Reading a minibinder interface one mutation at a time

A tryptophan in a target loop stands out at this mostly helical binding site, with a lysine, a glutamine and a glutamate of the binder gathered against it. The target is a Streptomyces mycothiol-dependent maleylpyruvate isomerase metal-binding domain-containing protein, or possibly one domain of it.

Target sequence: MIAWLPQMLDSPAPDSAEIAAAGYYRPDDRFSPQTNATRIDLARNHAAECGNGAALADDFAAMWQRVDRLCRDQPENRVVRTRHGDAMLLSEFLITRVVEVAVHGLDLAEALECEPWLTAEAGMVVRELLLGSGQLDAVRELGWDEPTFLRKATGRAALDATETAQVERLGIQWLTLG

The binder has 64 residues, folded into two helices joined by a loop.

Starting sequence: MKSKEEIFLEAVKKQMEEAQKHREEIAKKAKEGGIALPSPEADLEEFLDFLIALGKYLRERKKQ

A model of the two together, with the target as the first chain:
Amino acid sequence: MIAWLPQMLDSPAPDSAEIAAAGYYRPDDRFSPQTNATRIDLARNHAAECGNGAALADDFAAMWQRVDRLCRDQPENRVVRTRHGDAMLLSEFLITRVVEVAVHGLDLAEALECEPWLTAEAGMVVRELLLGSGQLDAVRELGWDEPTFLRKATGRAALDATETAQVERLGIQWLTLG
Amino acid sequence: MKSKEEIFLEAVKKQMEEAQKHREEIAKKAKEGGIALPSPEADLEEFLDFLIALGKYLRERKKQ
């Protein structure tokens, strides 16, 4: 089994970062239907017969400690190369991991008819990525709670005509996640 | 002040805790989509890949 983070950190660090987290989400083939189908197919090939939630909970503490230690052992400005070939700061790569967890967690919670499984800090990280630091005050004028903002900004919920006019009037533009 | 690593790991922990509460329904939906459940020895990457694959499947199913 190949672990992405230990493998990335075992590889020589690139000399400099080429992209930040926003650049990770630029339109290209990593978000194509073919690439998404490949990721779904890889998960299907594992044919796992035991998704015991209790076992996952026991293993999480060990995985958490390992990931935490590996990251703490790195220089503050460690650069990594992603499986897409992009060089980026480890901290920026971790932002992309927060976004993936949060965004797909919204999809799971909705399908299960549950309240969103969003932590406050994860929501802030995603909002800052989508908006950049310069738009946070303008977005507050919309009056949307965090899950509502994230659903609308990621295309999981639509804006009505009034909301569209408000977003345009306030000059709000958010990054599109593939 | 939490680091990005800490924020990520706490977000995953929240996902695992909530998924455990709904494990039978999650397993049912994963099987409907032909998505393998993670093994008991799955590392963090395998668990995250499972959640992402299932989330994408559920979103695509909803669009239909």
């Amino acid at each position: 089994m190949i672990a992405w983070l230990p493998q990335m950190l075992d590889s020589p660090a690139p000399d400099s970062a080429e992209i930040a987290a926003a650049g990770y989400y630029r339109p290209d083939d990593r978000f194509s239907p073919q690439t998404n189908a490949t990721r779904i197919d890889l998960a299907r090939n594992h044919a796992a017969e035991c998704g015991n939630g209790a076992a996952l909970a026991d293993d999480f503490a060990a995985m958490w400690q390992r990931v935490d230690r590996l990251c703490r052992d790195q220089p503050e400005n460690r650069v990594v190369r992603t499986r897409h070939g992009d060089a980026m700061l480890l901290s920026e790569f971790l932002i992309t991991r927060v976004v993936e967890v949060a965004v797909h967690g919204l999809d799971l919670a909705e399908a299960l008819e549950c309240e969103p499984w969003l932590t406050a800090e994860a929501g802030m990280v995603v909002r800052e990525l989508l908006l950049g630091s310069g738009q946070l005050d303008a977005v507050r004028e919309l009056g949307w709670d965090e899950p509502t903002f994230l659903r609308k900004a990621t295309g999981r919920a639509a804006l009505d005509a009034t909301e569209t006019a408000q977003v345009e009037r306030l000059g709000i533009q958010w990054l599109t996640l593939g | 002040m939490k680091s990005k690593e800490e924020i990520f790991l706490e977000a995953v922990k929240k996902q695992m805790e909530e998924a455990q509460k709904h494990r039978e329904e999650i397993a049912k939906k994963a099987k409907e989509g032909g998505i393998a459940l993670p093994s008991p020895e799955a590392d963090l990457e395998e668990f995250l890949d499972f959640l992402i694959a299932l989330g994408k499947y559920l979103r695509e199913r909803k669009k239909q």

All structures and binding effects here are inferred by computation, not measured. Each step compares one binder mutation with the parent sequence, meaning the best design so far, and only an improvement is carried forward.

Binder Leu9, in the first helix, rests against target Trp64, Val67 and Asp68. What's the likely effect of L9Q? Likely no real change. Glutamine keeps Trp64, loses Val67 and hydrogen-bonds to Asp68, so a polar contact may be making up for a nonpolar one.

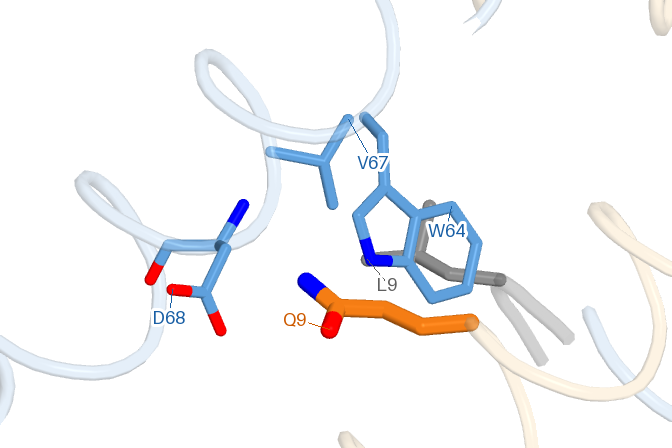
L9Q is shown with the old side chain in gray, the new one in orange, and target Trp64, Val67 and Asp68 in blue. In every panel, a dashed line is a polar contact in that particular model; the text goes by what most predictions agree on, which may be fewer bonds.

With Leu9 still against the same patch, does L9R loosen the binder's hold? No, the predicted hold is unaffected. Arginine touches target Trp64 and forms a salt bridge with Asp68, but also comes near the positive Arg72. Attraction and repulsion may roughly cancel.

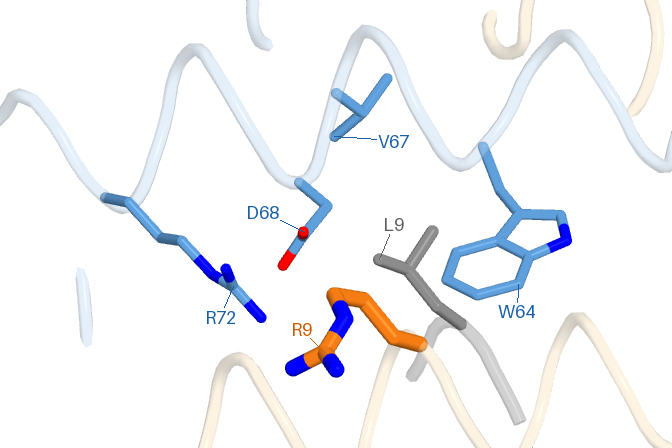
L9R is shown with target Trp64, Val67, Asp68 and Arg72.

Binder Ala11, also in the first helix, only grazes target Val101, Thr119 and Ala122. Will the target be bound less tightly after A11L? No, about equally tightly in the prediction. Leucine reaches target Val98 and Glu121, but the binder shifts and its Lys2 loses a salt bridge to Glu121. The extra bulk seems to exchange one set of contacts for another.

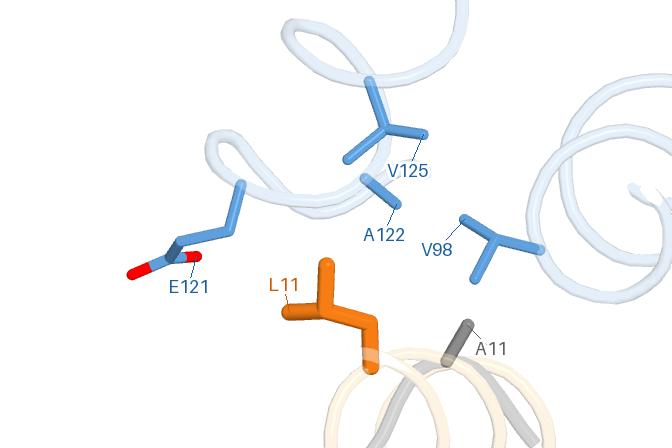
A11L is shown with target Val98, Glu121, Ala122 and Val125, the old binder laid onto the new pose.

Nearby, binder Phe8 lies against target Arg97, Val98 and Val101. How does F8Y change affinity? It probably raises it, and Tyr8 joins the parent sequence. The binder settles into a different pose, with the ring against target Ser91, Leu94, Ile95 and Val125, while binder Glu5 picks up target Ser91 and Leu94. No hydrogen bond appears for the new hydroxyl, so the benefit may come from how the ring and its helix are seated.

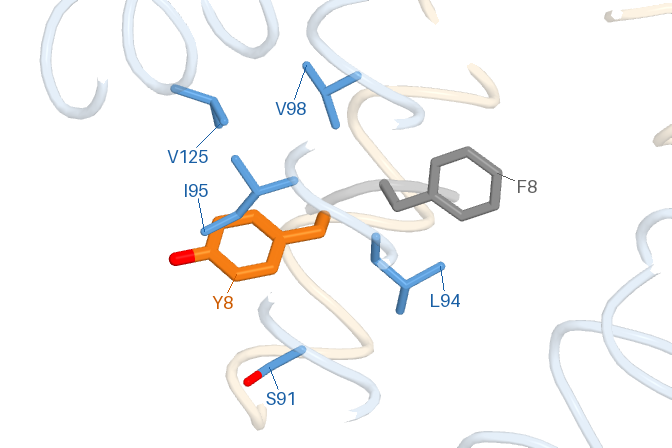
F8Y is shown with target Ser91, Leu94, Ile95, Val98 and Val125, the old binder laid onto the new pose.

In the second helix, binder Glu45 touches target Trp4 and forms a salt bridge with Arg83. How would binding shift with E45D? It would probably not shift. The shorter acid gives up the salt bridge and hydrogen-bonds to the backbone of target Trp4 and Leu5, apparently an even trade.

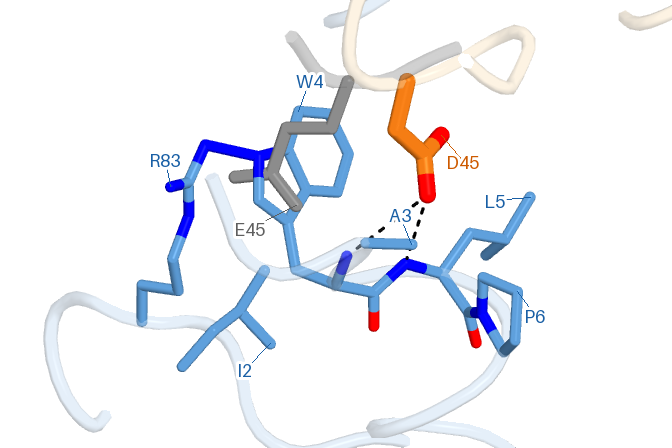
E45D is shown with target Ile2 through Pro6 and Arg83.

Ala36, in the binder's loop, touches target His46. What's the likely effect of A36V? Likely little change in binding. Valine meets target Cys50, and its backbone hydrogen-bonds to that of target Ala43. Alanine makes the same bond in the starting design, so the bond does not require the larger side chain.

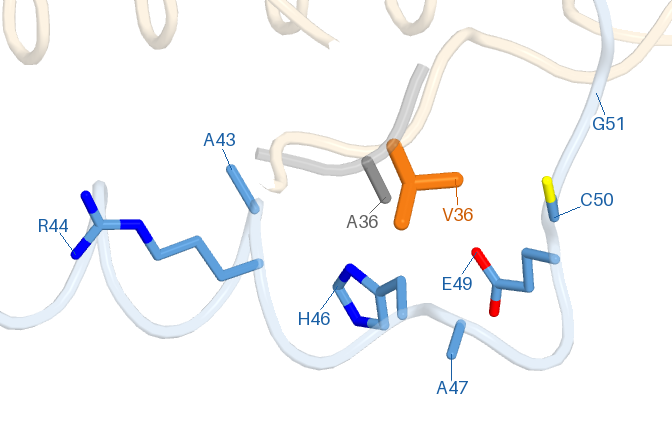
A36V is shown with target residues including Ala43, His46, Ala47 and Cys50.

Binder Leu54, in the second helix, sits against target Leu108. Does L54W reduce how well the binder holds on? Yes, the predicted hold is greatly reduced, and Leu54 stays. Tryptophan reaches both target Leu108 and Leu112, but the binder moves: its Met16 leaves target Val101, and its Glu17 and Gln20 leave target Phe60. The large ring probably cannot fit without disturbing the other helix.

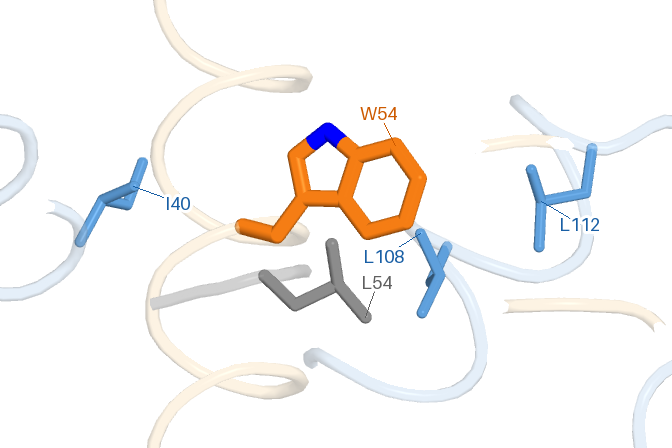
L54W is shown with target Ile40, Leu108 and Leu112.

Earlier in the second helix, binder Phe47 contacts target Leu56. Will the target be bound less tightly after F47Y? No, more tightly according to the prediction, so Tyr47 joins Tyr8 in the parent sequence. Tyrosine hydrogen-bonds to the backbone of target Leu56 and extends its packing to Phe60 and Met63. A ring with a polar tip seems to suit a nonpolar patch that has backbone within reach.

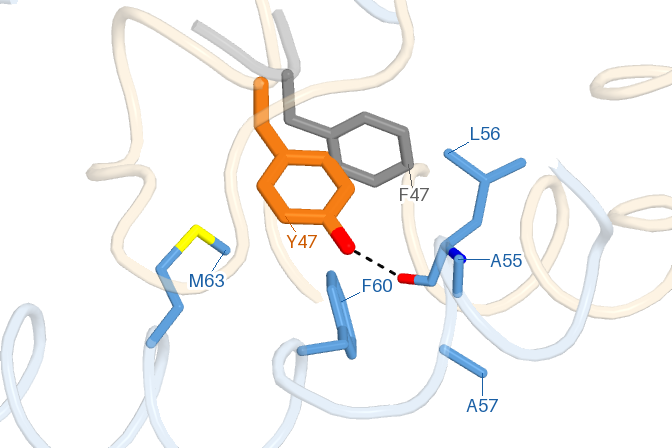
F47Y is shown with target Ala55, Leu56, Ala57, Phe60 and Met63.

Binder Arg23, in the first helix, lies along target Gly53, Leu56 and Ala57. How does R23G change affinity? It probably leaves it unchanged. Glycine merely brushes Gly53, while binder Gln20 takes up contact with target Ala57. The arginine's contacts appear to be dispensable.

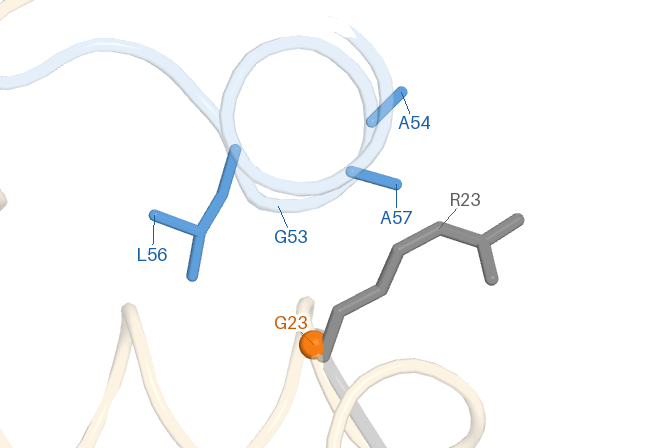
R23G is shown with target Gly53, Ala54, Leu56 and Ala57.

Binder Tyr8 sits among target Ser91, Leu94, Ile95 and Val125. How would binding shift with Y8F, now that the binder carries Tyr47? It would likely weaken, so Tyr8 stays. Phenylalanine touches target Leu94 and Val98 but lets go of the rest of the patch. Both directions of this swap favor tyrosine, which suggests that the hydroxyl helps place the ring.

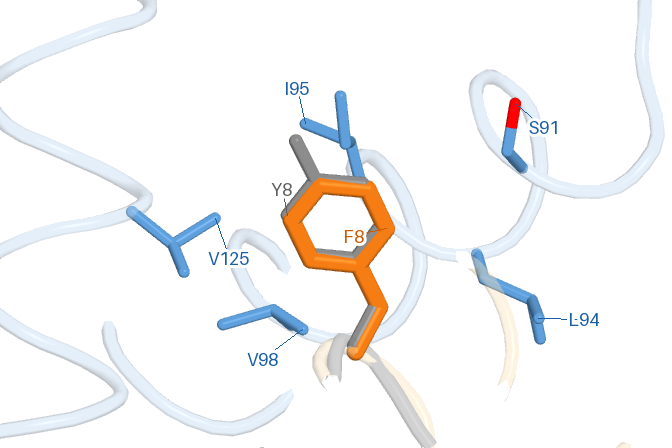
Y8F is shown with target Ser91, Leu94, Ile95, Val98 and Val125.

The parent sequence still has Arg23 beside target Gly53, Leu56 and Ala57. What's the likely effect of R23L? Likely no real change. Leucine keeps the contacts with Leu56 and Ala57. Since arginine, glycine and leucine fare alike, neither charge nor size seems to matter much here.

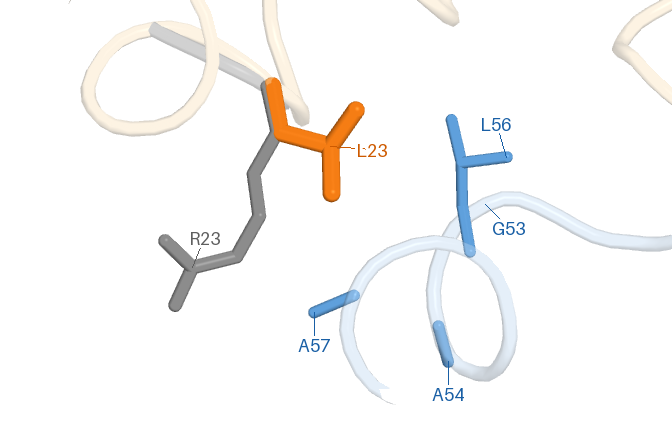
R23L is shown with target Gly53, Ala54, Leu56 and Ala57.

At the start of the second helix, binder Leu44 nestles against target Leu5, Met63 and Val67. Does L44F weaken the hold? No, the computed hold is much the same. The ring contacts target Phe60, Met63, Trp64 and Val67, but binder Val12 loses target Trp64, and binder Gln15 loses a hydrogen bond to the backbone of target Trp117. Losses elsewhere may offset the local gain.

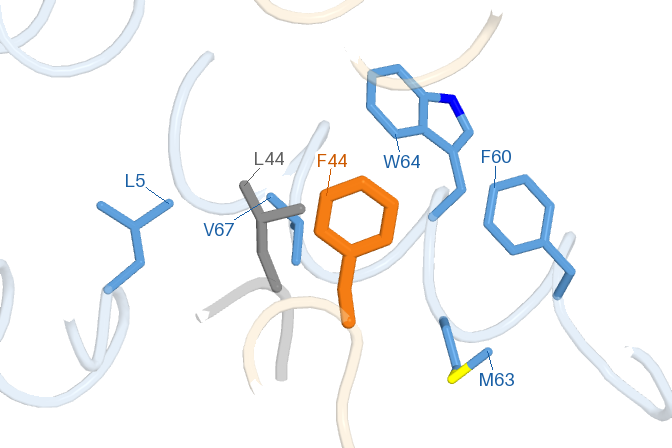
L44F is shown with target Leu5, Phe60, Met63, Trp64 and Val67.

Binder Glu25, late in the first helix, touches target Leu112. Will the target be bound less tightly after E25L? No, it is expected to be bound equally tightly. Leucine touches the same residue. Pairing two nonpolar side chains sounds attractive, but the carbon stem of glutamate may already serve well enough.

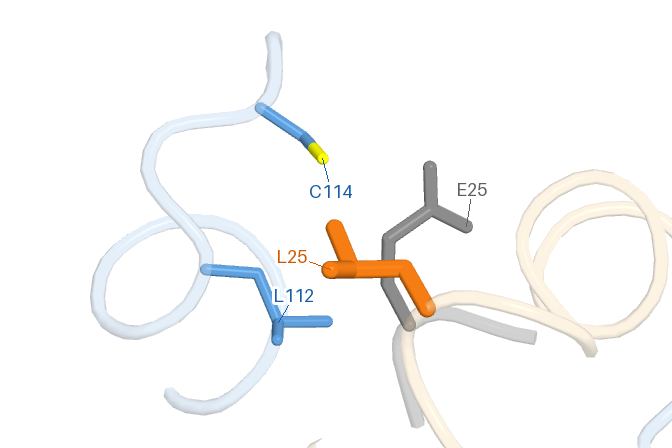
E25L is shown with target Leu112 and Cys114.

In the same helix, binder Gln20 leans on target Phe60. How does Q20F change affinity? It probably makes little difference. Phenylalanine keeps Phe60 and adds target Leu56 and Ala57, while binder Glu17 and Leu37 lose their respective contacts with Phe60 and Leu56. The ring may largely take over surface that was already covered.

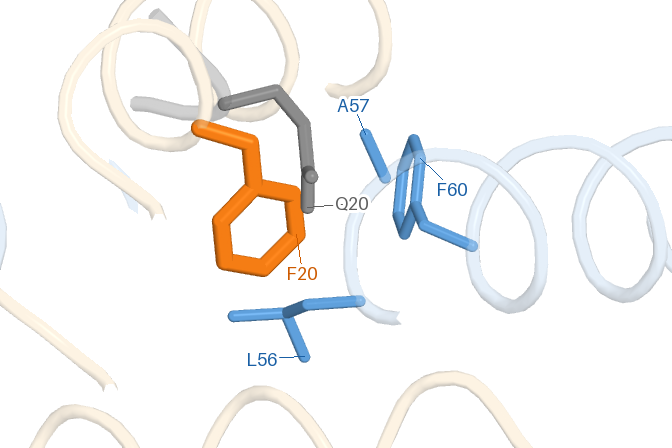
Q20F is shown with target Leu56, Ala57 and Phe60.

Binder Arg59, late in the second helix, touches target Asp107, hydrogen-bonds to the backbone of Gly155 and lies against the like-charged Arg156. How would binding shift with R59D? It would probably stay where it is. Aspartate leaves those partners and only skims target Ala111. Relief from repulsion may balance the lost contacts, or the position may simply contribute little.

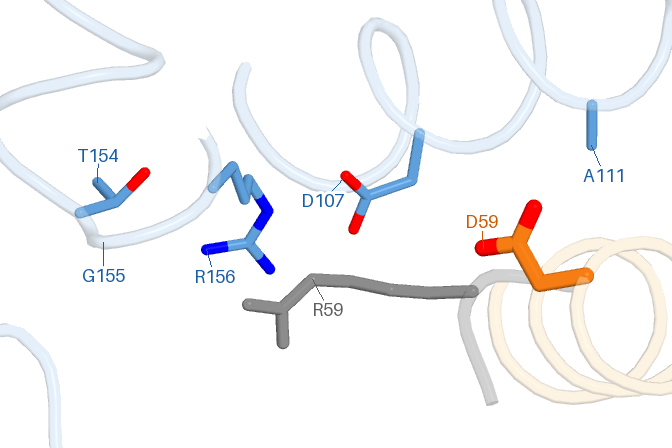
R59D is shown with target Asp107, Ala111, Thr154, Gly155 and Arg156.

One turn earlier, binder Lys56 hydrogen-bonds to target Asn36, touches Ile40 and His104, and sits near the positive Arg39. What's the likely effect of K56L? Likely a gain in binding, and Leu56 enters the parent sequence. Leucine loses the hydrogen bond but fits against target Asn36, Arg39, Ile40 and His104. Removing the repulsion while keeping the patch covered is the likely reason.

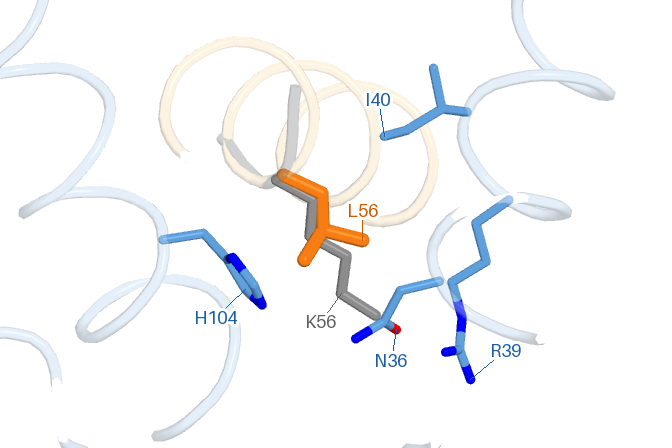
K56L is shown with target Asn36, Arg39, Ile40 and His104.

Midway along the first helix, binder Gln15 contacts target Val101, Ala102, Leu118 and Ala122. It hydrogen-bonds to the backbone of target Trp117 and to both the backbone and side chain of Thr119. Does Q15D reduce the hold? Yes, the predicted hold is reduced, and Gln15 stays. Aspartate is left with just a hydrogen bond to Trp117, and the binder shifts. It is probably too short for the old network, and its charge may sit poorly among nonpolar neighbors.

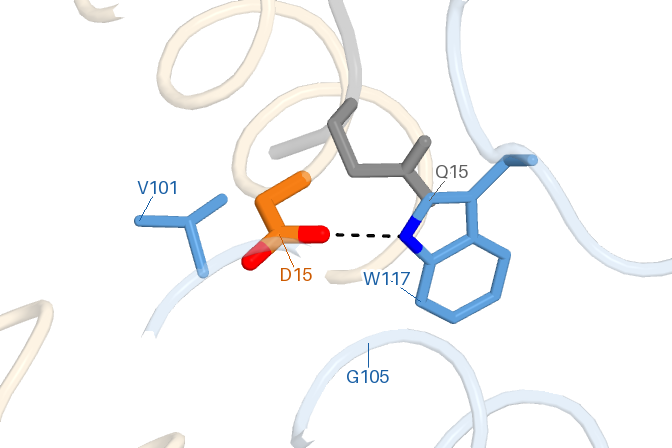
Q15D is shown with target Val101, Gly105 and Trp117, the old binder laid onto the new pose.

Binder Glu46, in the second helix, touches target Met1. Will the target be bound less tightly after E46Q? Yes, less tightly in the prediction, so Glu46 stays. Glutamine finds no lasting partner. Binder Asp43 also loses its hydrogen bonds to the backbone of target Trp4 and Leu5, and binder Ala42 loses its bond to target Arg66. The negative charge may help position the start of the target chain, though the contacts do not show how.

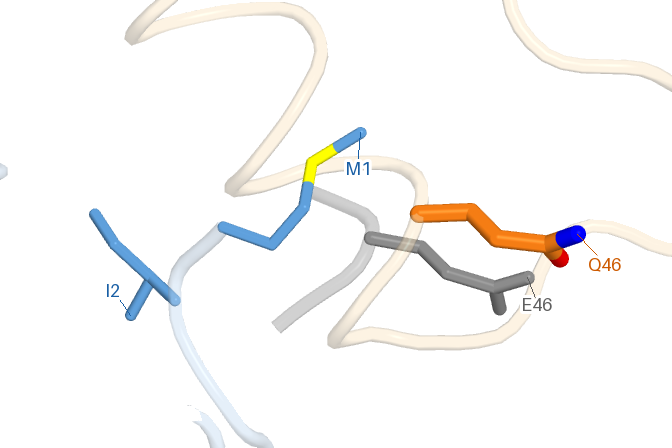
E46Q is shown with target Met1 and Ile2.

The best design of the series carries F8Y, F47Y and K56L. It ranks far above the starting design in the predictions, and its interface is modelled with confidence.

Final sequence: MKSKEEIYLEAVKKQMEEAQKHREEIAKKAKEGGIALPSPEADLEEYLDFLIALGLYLRERKKQ

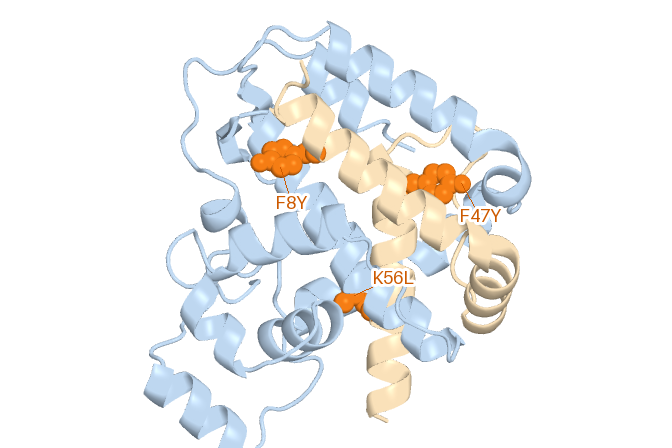
The whole final complex is shown with the target in pale blue, the binder in pale orange, and the side chains that differ from the start as orange spheres.

What, then, does this target want from a binder? The predictions favor tyrosine over phenylalanine at binder position 8, against target Ser91, Leu94, Ile95 and Val125, and at position 47, against target Leu56 and Met63. At binder position 56, beside target Arg39, they favor a neutral, nonpolar leucine over a positive lysine. They also favor keeping binder Gln15, which reaches into the target's Trp117 loop with hydrogen bonds, along with the acidic Glu46 and the moderately sized Leu54.

The choices predicted to hurt are a short acid at binder position 15, a neutral amide at 46 and, above all, a bulky tryptophan at 54. Binder positions 9, 11, 20, 23, 25, 36, 44, 45 and 59 tolerate the mutations tried without benefiting from them. On this surface, a new contact is best weighed against whatever the rest of the binder gives up to make room for it.